Client: My target is an RHS repeat protein from a Verrucomicrobiota bacterium, possibly just one domain: MSMHPDGSRTVYNFDPPQHKAVATTTDADGKLRETIRYELDDAGRFSSAEISGPDNRIRLRSRYKYDDAGRILEETQSVPDGTLQHKIVYNYDSSGKQTGYSIFDASGKIVGGKGAAVVRASPSPKPREKTRR

The starting nanobody, numbered sequentially rather than by an antibody scheme, is: EVQLVESGGGLVQAGGSLRLSCAASGSIDNLLTIGWYRQAPGKQRVVVASIIMDSYLRYSNSVKGRFTISRDNAKNTVYLQMNSLKPEDTAVYYCWLATFSPLEYWGQGTQVTVSS

How does it sit?

Consultant: All structures and effects here come from comparing computed models, not from measurement. In CDR1, L32 rests on target L40 and F46. In CDR2, I52, M53 and Y56 gather around target F14. From CDR3, F100 lies against target Y12, A21, Y38 and F46, while P102 meets target F46, I72 and Y90. Binder T33 and S50 hydrogen-bond to the backbone of the target loop at A43 and G44, and framework E1 forms a salt bridge with target K97. Each variant is compared with the incumbent, the best design so far.

Client: What about the binder substitutions L to F at position 32 and R to H at position 58?

Consultant: They are expected to reduce affinity. F32 keeps the leucine's partners, and H58 gains a hydrogen bond to target D42's backbone, but binder T33 and P102 lose packing on target G44 and I72. The bulkier ring may shift the fit, though neither substitution is isolated.

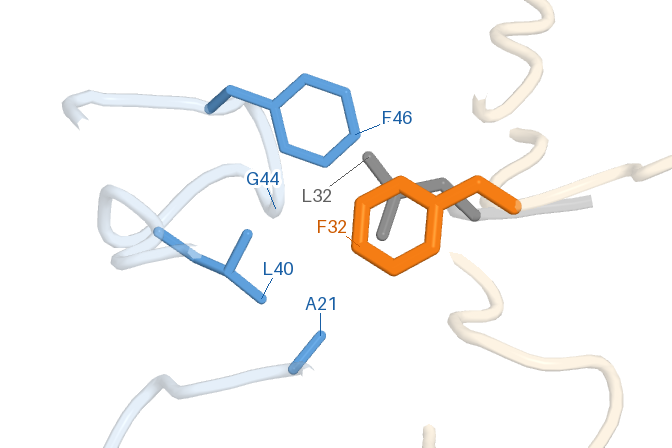
L to F at position 32 near target L40 and F46, with the old side chain gray, the new one orange and target residues blue. Throughout, dashed lines are the polar contacts of just the one model drawn; the text goes by what most predictions agree on, which may be fewer bonds.

Client: And P to F at position 102?

Consultant: Affinity is expected to fall. The ring trades target Y90 for Y64, and binder E104 loses its hold on target I72. A large aromatic probably crowds this stretch of CDR3.

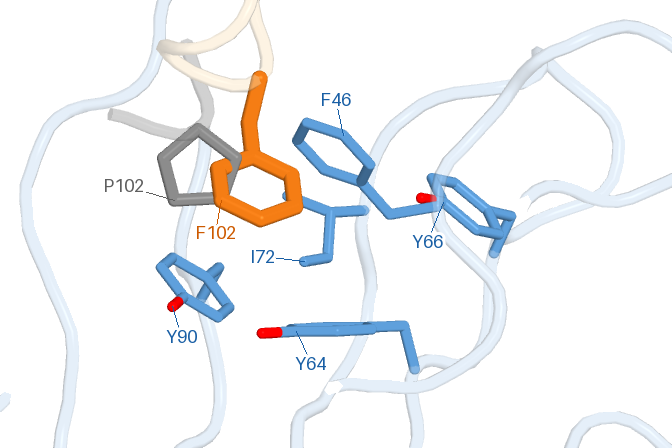
P to F at position 102, with target F46, Y64, I72 and Y90.

Client: N to D at position 30, with F to Y at position 100?

Consultant: That is expected to reduce affinity sharply, and no reliable binding arrangement emerges. N30 originally hydrogen-bonds to target S2, and F100 occupies a largely aromatic patch. Either the new charge or the added hydroxyl could be responsible.

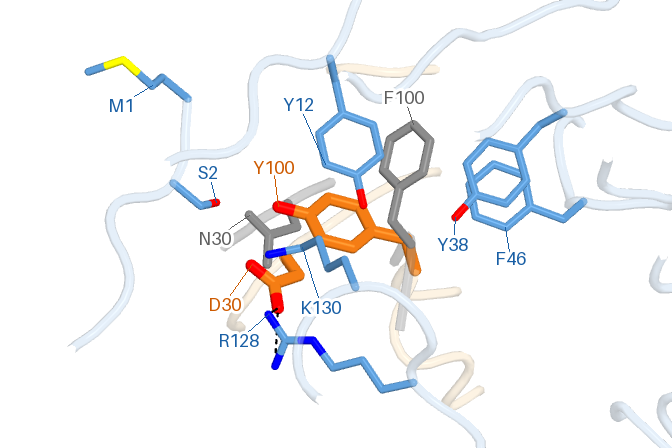
N to D at position 30 and F to Y at position 100, with target S2, Y12, Y38 and F46.

Client: P to L at position 102, with E to N at position 104?

Consultant: Predicted affinity is about unchanged. L102 keeps target F46 and Y90, exchanging I72 for Y64, while the shorter N104 loses the hydrogen bond to target I72. Leucine seems tolerable in this pairing.

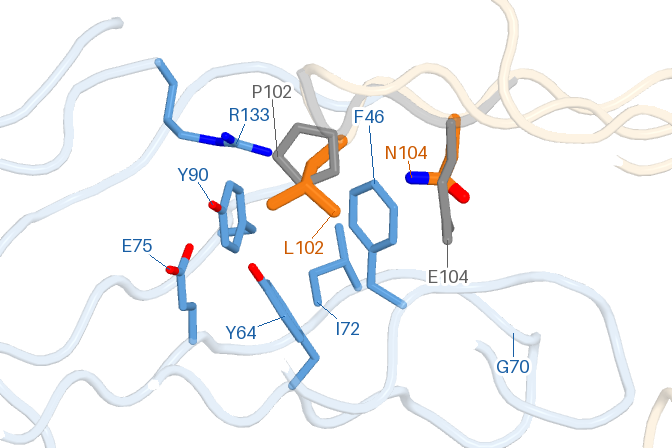
P to L at position 102 and E to N at position 104, with target F46, I72 and Y90.

Client: N to G at position 30 and L to P at position 32?

Consultant: A large drop in affinity is expected, and the model cannot place the binder with confidence. Glycine removes the side chain touching target S2 and Y12, and proline may distort CDR1 where it meets target L40 and F46.

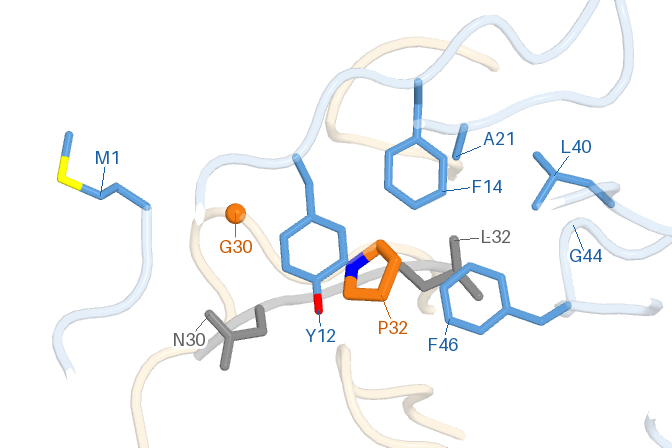
N to G at position 30 and L to P at position 32, with target Y12, L40 and F46.

Client: S to E at position 55?

Consultant: No real change in affinity is expected. Neither side chain touches the target consistently, so the charge probably faces solvent.

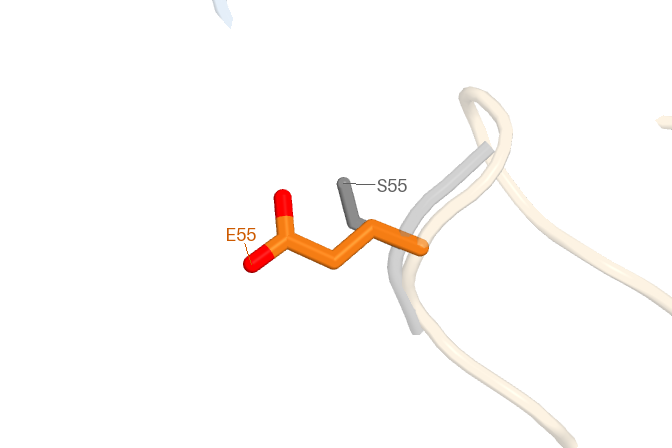
S to E at position 55, with no target residue close enough to draw.

Client: L to V at position 32, plus T to S at position 99?

Consultant: These are expected to reduce affinity greatly, leaving the docking uncertain. T99 only grazes target F46, so I suspect the shorter valine, which may not reach target L40 and F46.

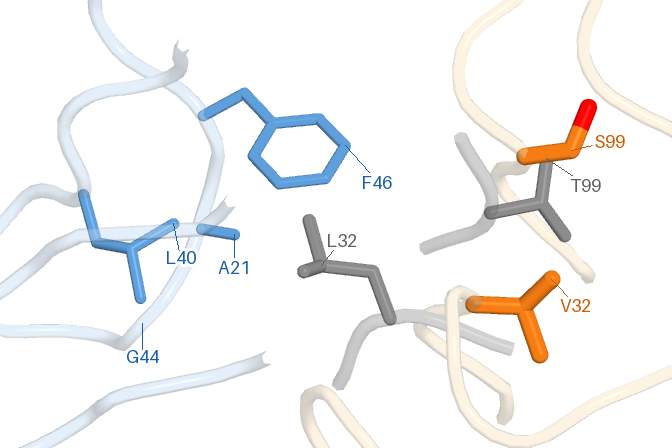
L to V at position 32 and T to S at position 99, with target L40 and F46.

Client: L to I at position 32, with F to Y at position 100?

Consultant: Predicted affinity falls steeply, with no dependable placement. Both original residues press on target F46. Isoleucine's earlier branching or tyrosine's hydroxyl may disrupt a close fit there.

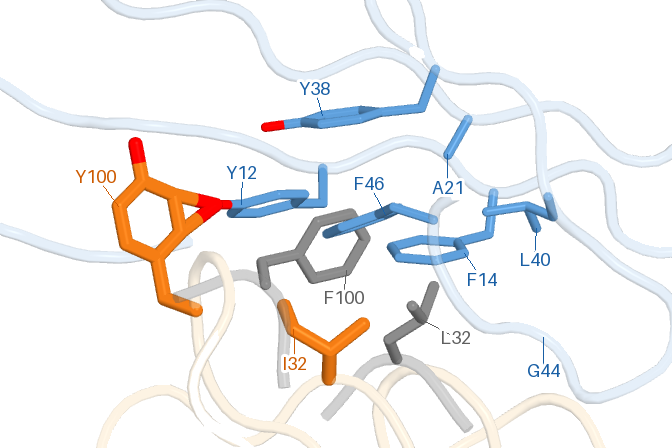
L to I at position 32 and F to Y at position 100, with target Y38, L40 and F46.

Client: Y to R at position 56 and R to N at position 58?

Consultant: This pair is expected to enhance affinity, and becomes the incumbent. R56 keeps tyrosine's packing on target F14 and P16, adding hydrogen bonds to H19 and the P16 backbone. N58 bonds to the backbone of target D42, which the old arginine hardly reaches. Either may contribute.

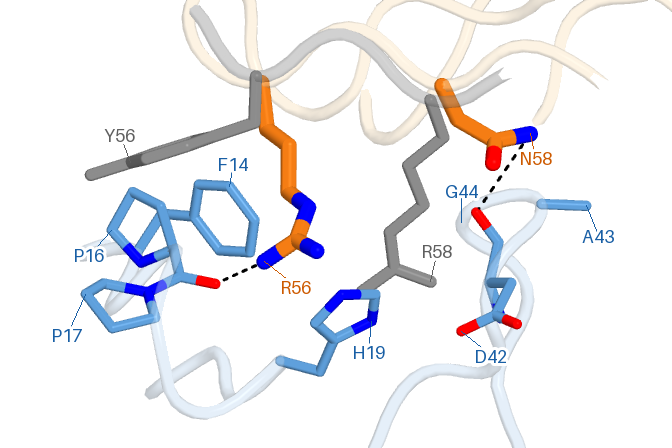
Y to R at position 56 and R to N at position 58, with target F14, P16, H19 and D42.

Client: F to N at position 100 and L to G at position 103?

Consultant: Much lower affinity is expected, and the complex is not confidently modelled. L103 only brushes target Q98, so losing the ring against target Y12, Y38 and F46 is the likelier cause, although glycine could loosen the loop.

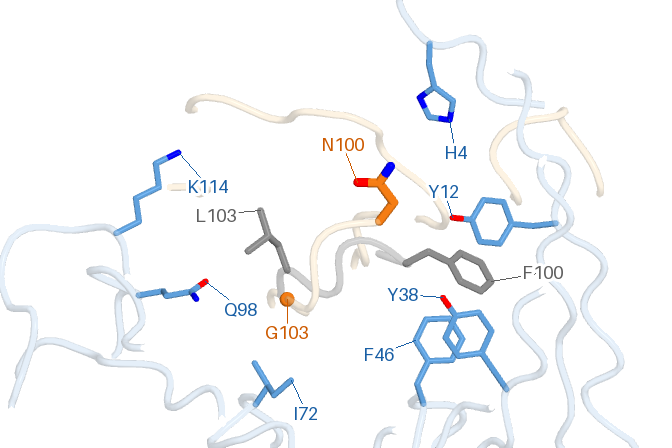
F to N at position 100 and L to G at position 103, with target Y12, F46 and Q98.

Client: E to Q at position 104?

Consultant: That is expected to enhance affinity, and it carries forward. Q104 retains the contacts with target I72, and its backbone gains a hydrogen bond to target Q98. An amide can donate as well as accept hydrogen bonds, which may suit this loop's exposed backbone.

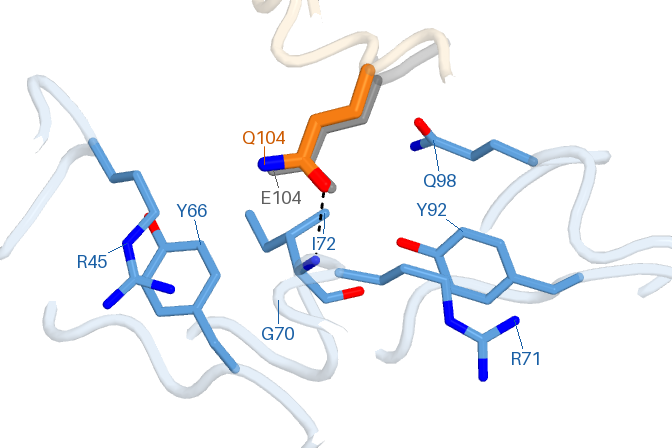
E to Q at position 104, with target G70, I72 and Q98.

Client: R to H at position 56?

Consultant: Predicted affinity stays roughly level, so arginine remains. Histidine gives up the hydrogen bonds to target P16 and H19 but lies against F14 and P16. Packing may compensate for those bonds.

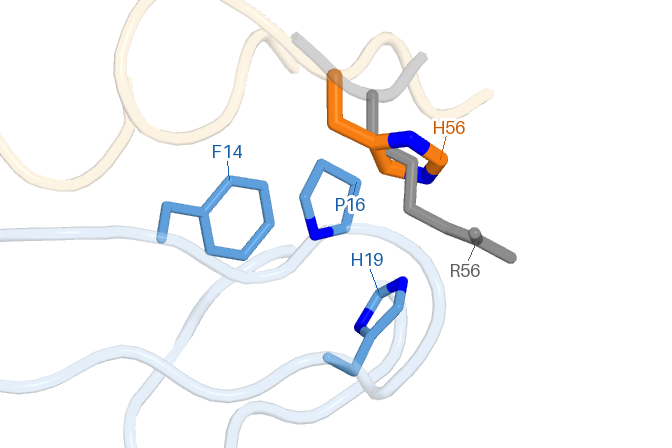
R to H at position 56, with target F14, P16 and H19.

Client: R to Q at position 56, with P to D at position 102?

Consultant: They are expected to reduce affinity severely, with no trustworthy pose. Since position 56 tolerates histidine, I suspect the aspartate, a charge where proline meets nonpolar surfaces of target F46, I72 and Y90.

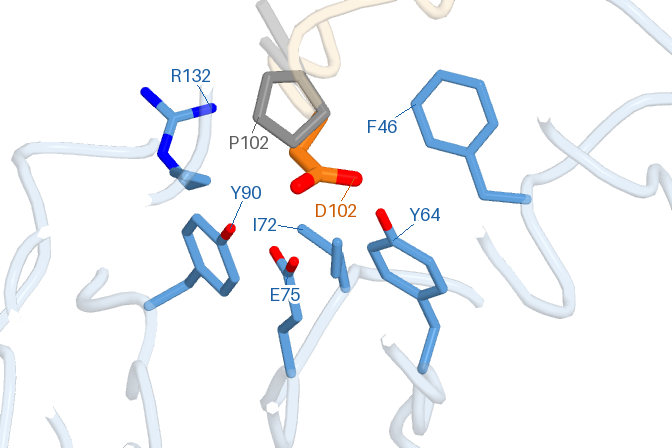
P to D at position 102, laid onto the earlier design's pose, with target F46, I72 and Y90.

Client: I to N at position 52?

Consultant: A major loss of affinity is expected, and the binder's position becomes uncertain. Isoleucine nestles against target F14, A43 and G44, where a polar amide would probably shed water without compensation.

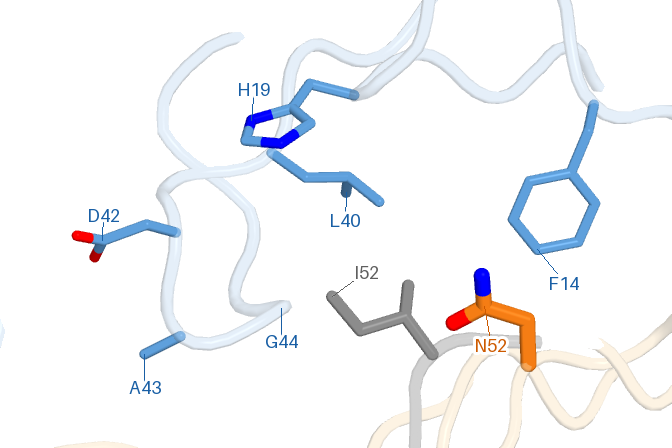
I to N at position 52, with target F14, A43 and G44.

Client: And I to L at position 52?

Consultant: Even this is expected to reduce affinity greatly. Leucine touches target L40 instead of A43, while binder R56 loses packing on target H19 and N58 loses its bond to target D42. Despite new contacts elsewhere, shape appears to matter alongside hydrophobicity.

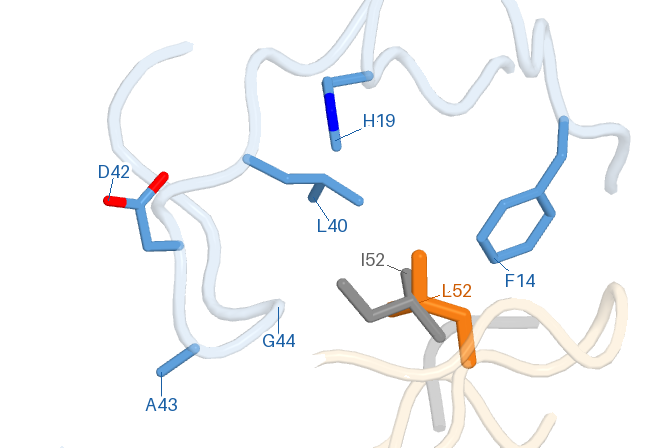
I to L at position 52, with target F14, L40, A43 and G44.

Client: R to Y at position 56, L to T at position 57 and N to R at position 58?

Consultant: Lower affinity is expected. Y56 meets only target F14, without the bonds to P16 and H19. R58 replaces the bond to target D42's backbone with a salt bridge, apparently not enough to compensate. Position 57 makes no lasting contact either way.

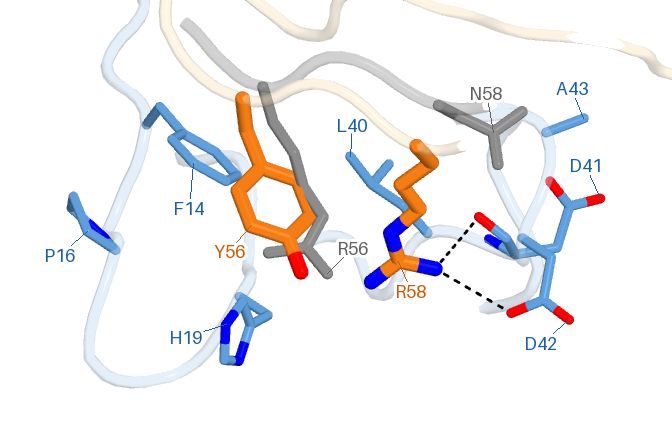
R to Y at position 56 and N to R at position 58, with target F14, H19 and D42.

Client: R to K at position 56 and A to L at position 98?

Consultant: These are expected to enhance affinity, and both are kept. Lysine preserves arginine's hydrogen bonds and lies along target F14 and P16. L98 reaches target R45 and F46, where alanine has no stable contact. Filling that space plausibly helps, though the substitutions are not separated.

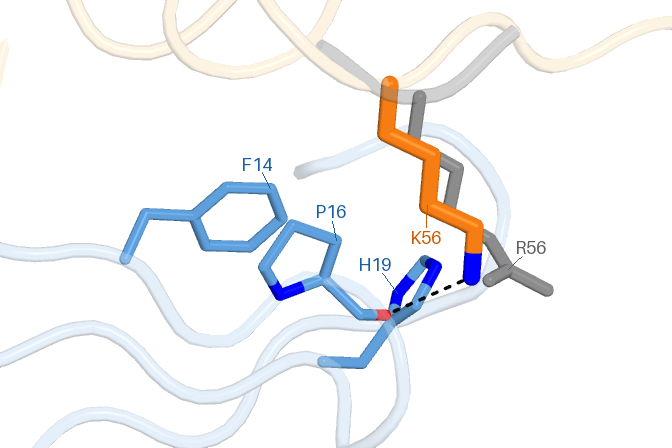
R to K at position 56, with target F14, P16 and H19.

Client: N to S at position 58, S to D at position 101 and L to R at position 103?

Consultant: Affinity is expected to rise, making this the incumbent. S58 keeps the bond to target D42, and R103 bonds to the backbone of target Q98, which leucine scarcely touches. Position 101 still has no regular partner, and binder N30 loses its bond to target S2. R103 may explain the gain, but it is not isolated.

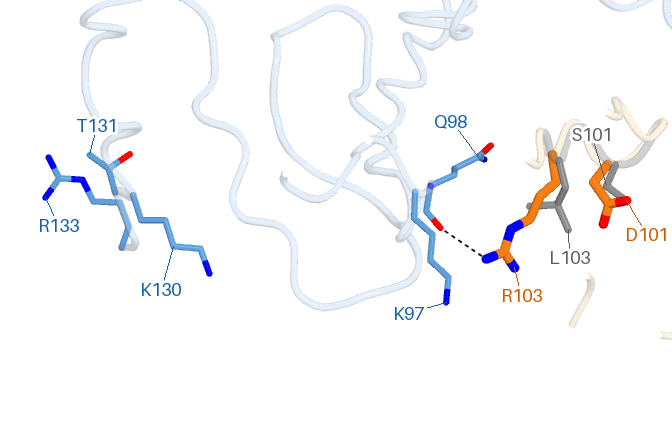
S to D at position 101 and L to R at position 103, with target K97 and Q98.

Client: Which design is best overall?

Consultant: That last variant, with far higher predicted affinity than the start and a confidently modelled interface. It carries K56, S58, L98, D101, R103 and Q104: EVQLVESGGGLVQAGGSLRLSCAASGSIDNLLTIGWYRQAPGKQRVVVASIIMDSKLSYSNSVKGRFTISRDNAKNTVYLQMNSLKPEDTAVYYCWLLTFDPRQYWGQGTQVTVSS

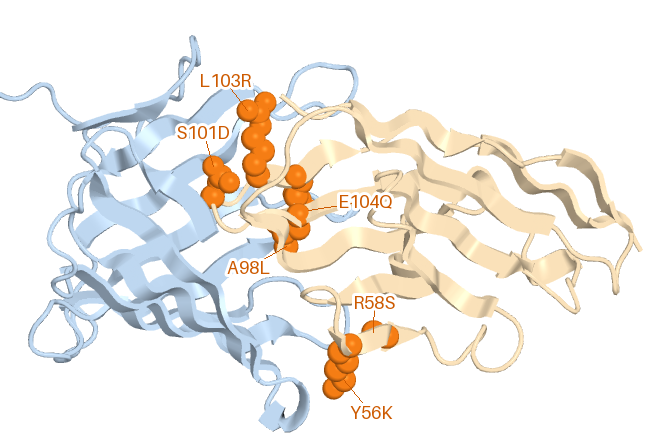
The final complex, with the target pale blue, the binder pale orange and side chains differing from the start as orange spheres.

Client: So what does this target want?

Consultant: The predictions favor a closely fitted hydrophobic core: binder L32, L98, F100 and P102 around target F46, and I52 against target F14. Around it they favor hydrogen bonds, largely to target backbone: lysine or arginine at 56 for P16 and H19, serine or asparagine at 58 for D42, arginine at 103 for Q98, and glutamine at 104 for G70 and I72. Histidine at 56 and glutamate at 55 appear tolerated.

They disfavor asparagine or even leucine at 52, and phenylalanine at 102. Replacing L32 or F100, or putting a charge at 102, also looks risky, though that evidence comes only from combined substitutions.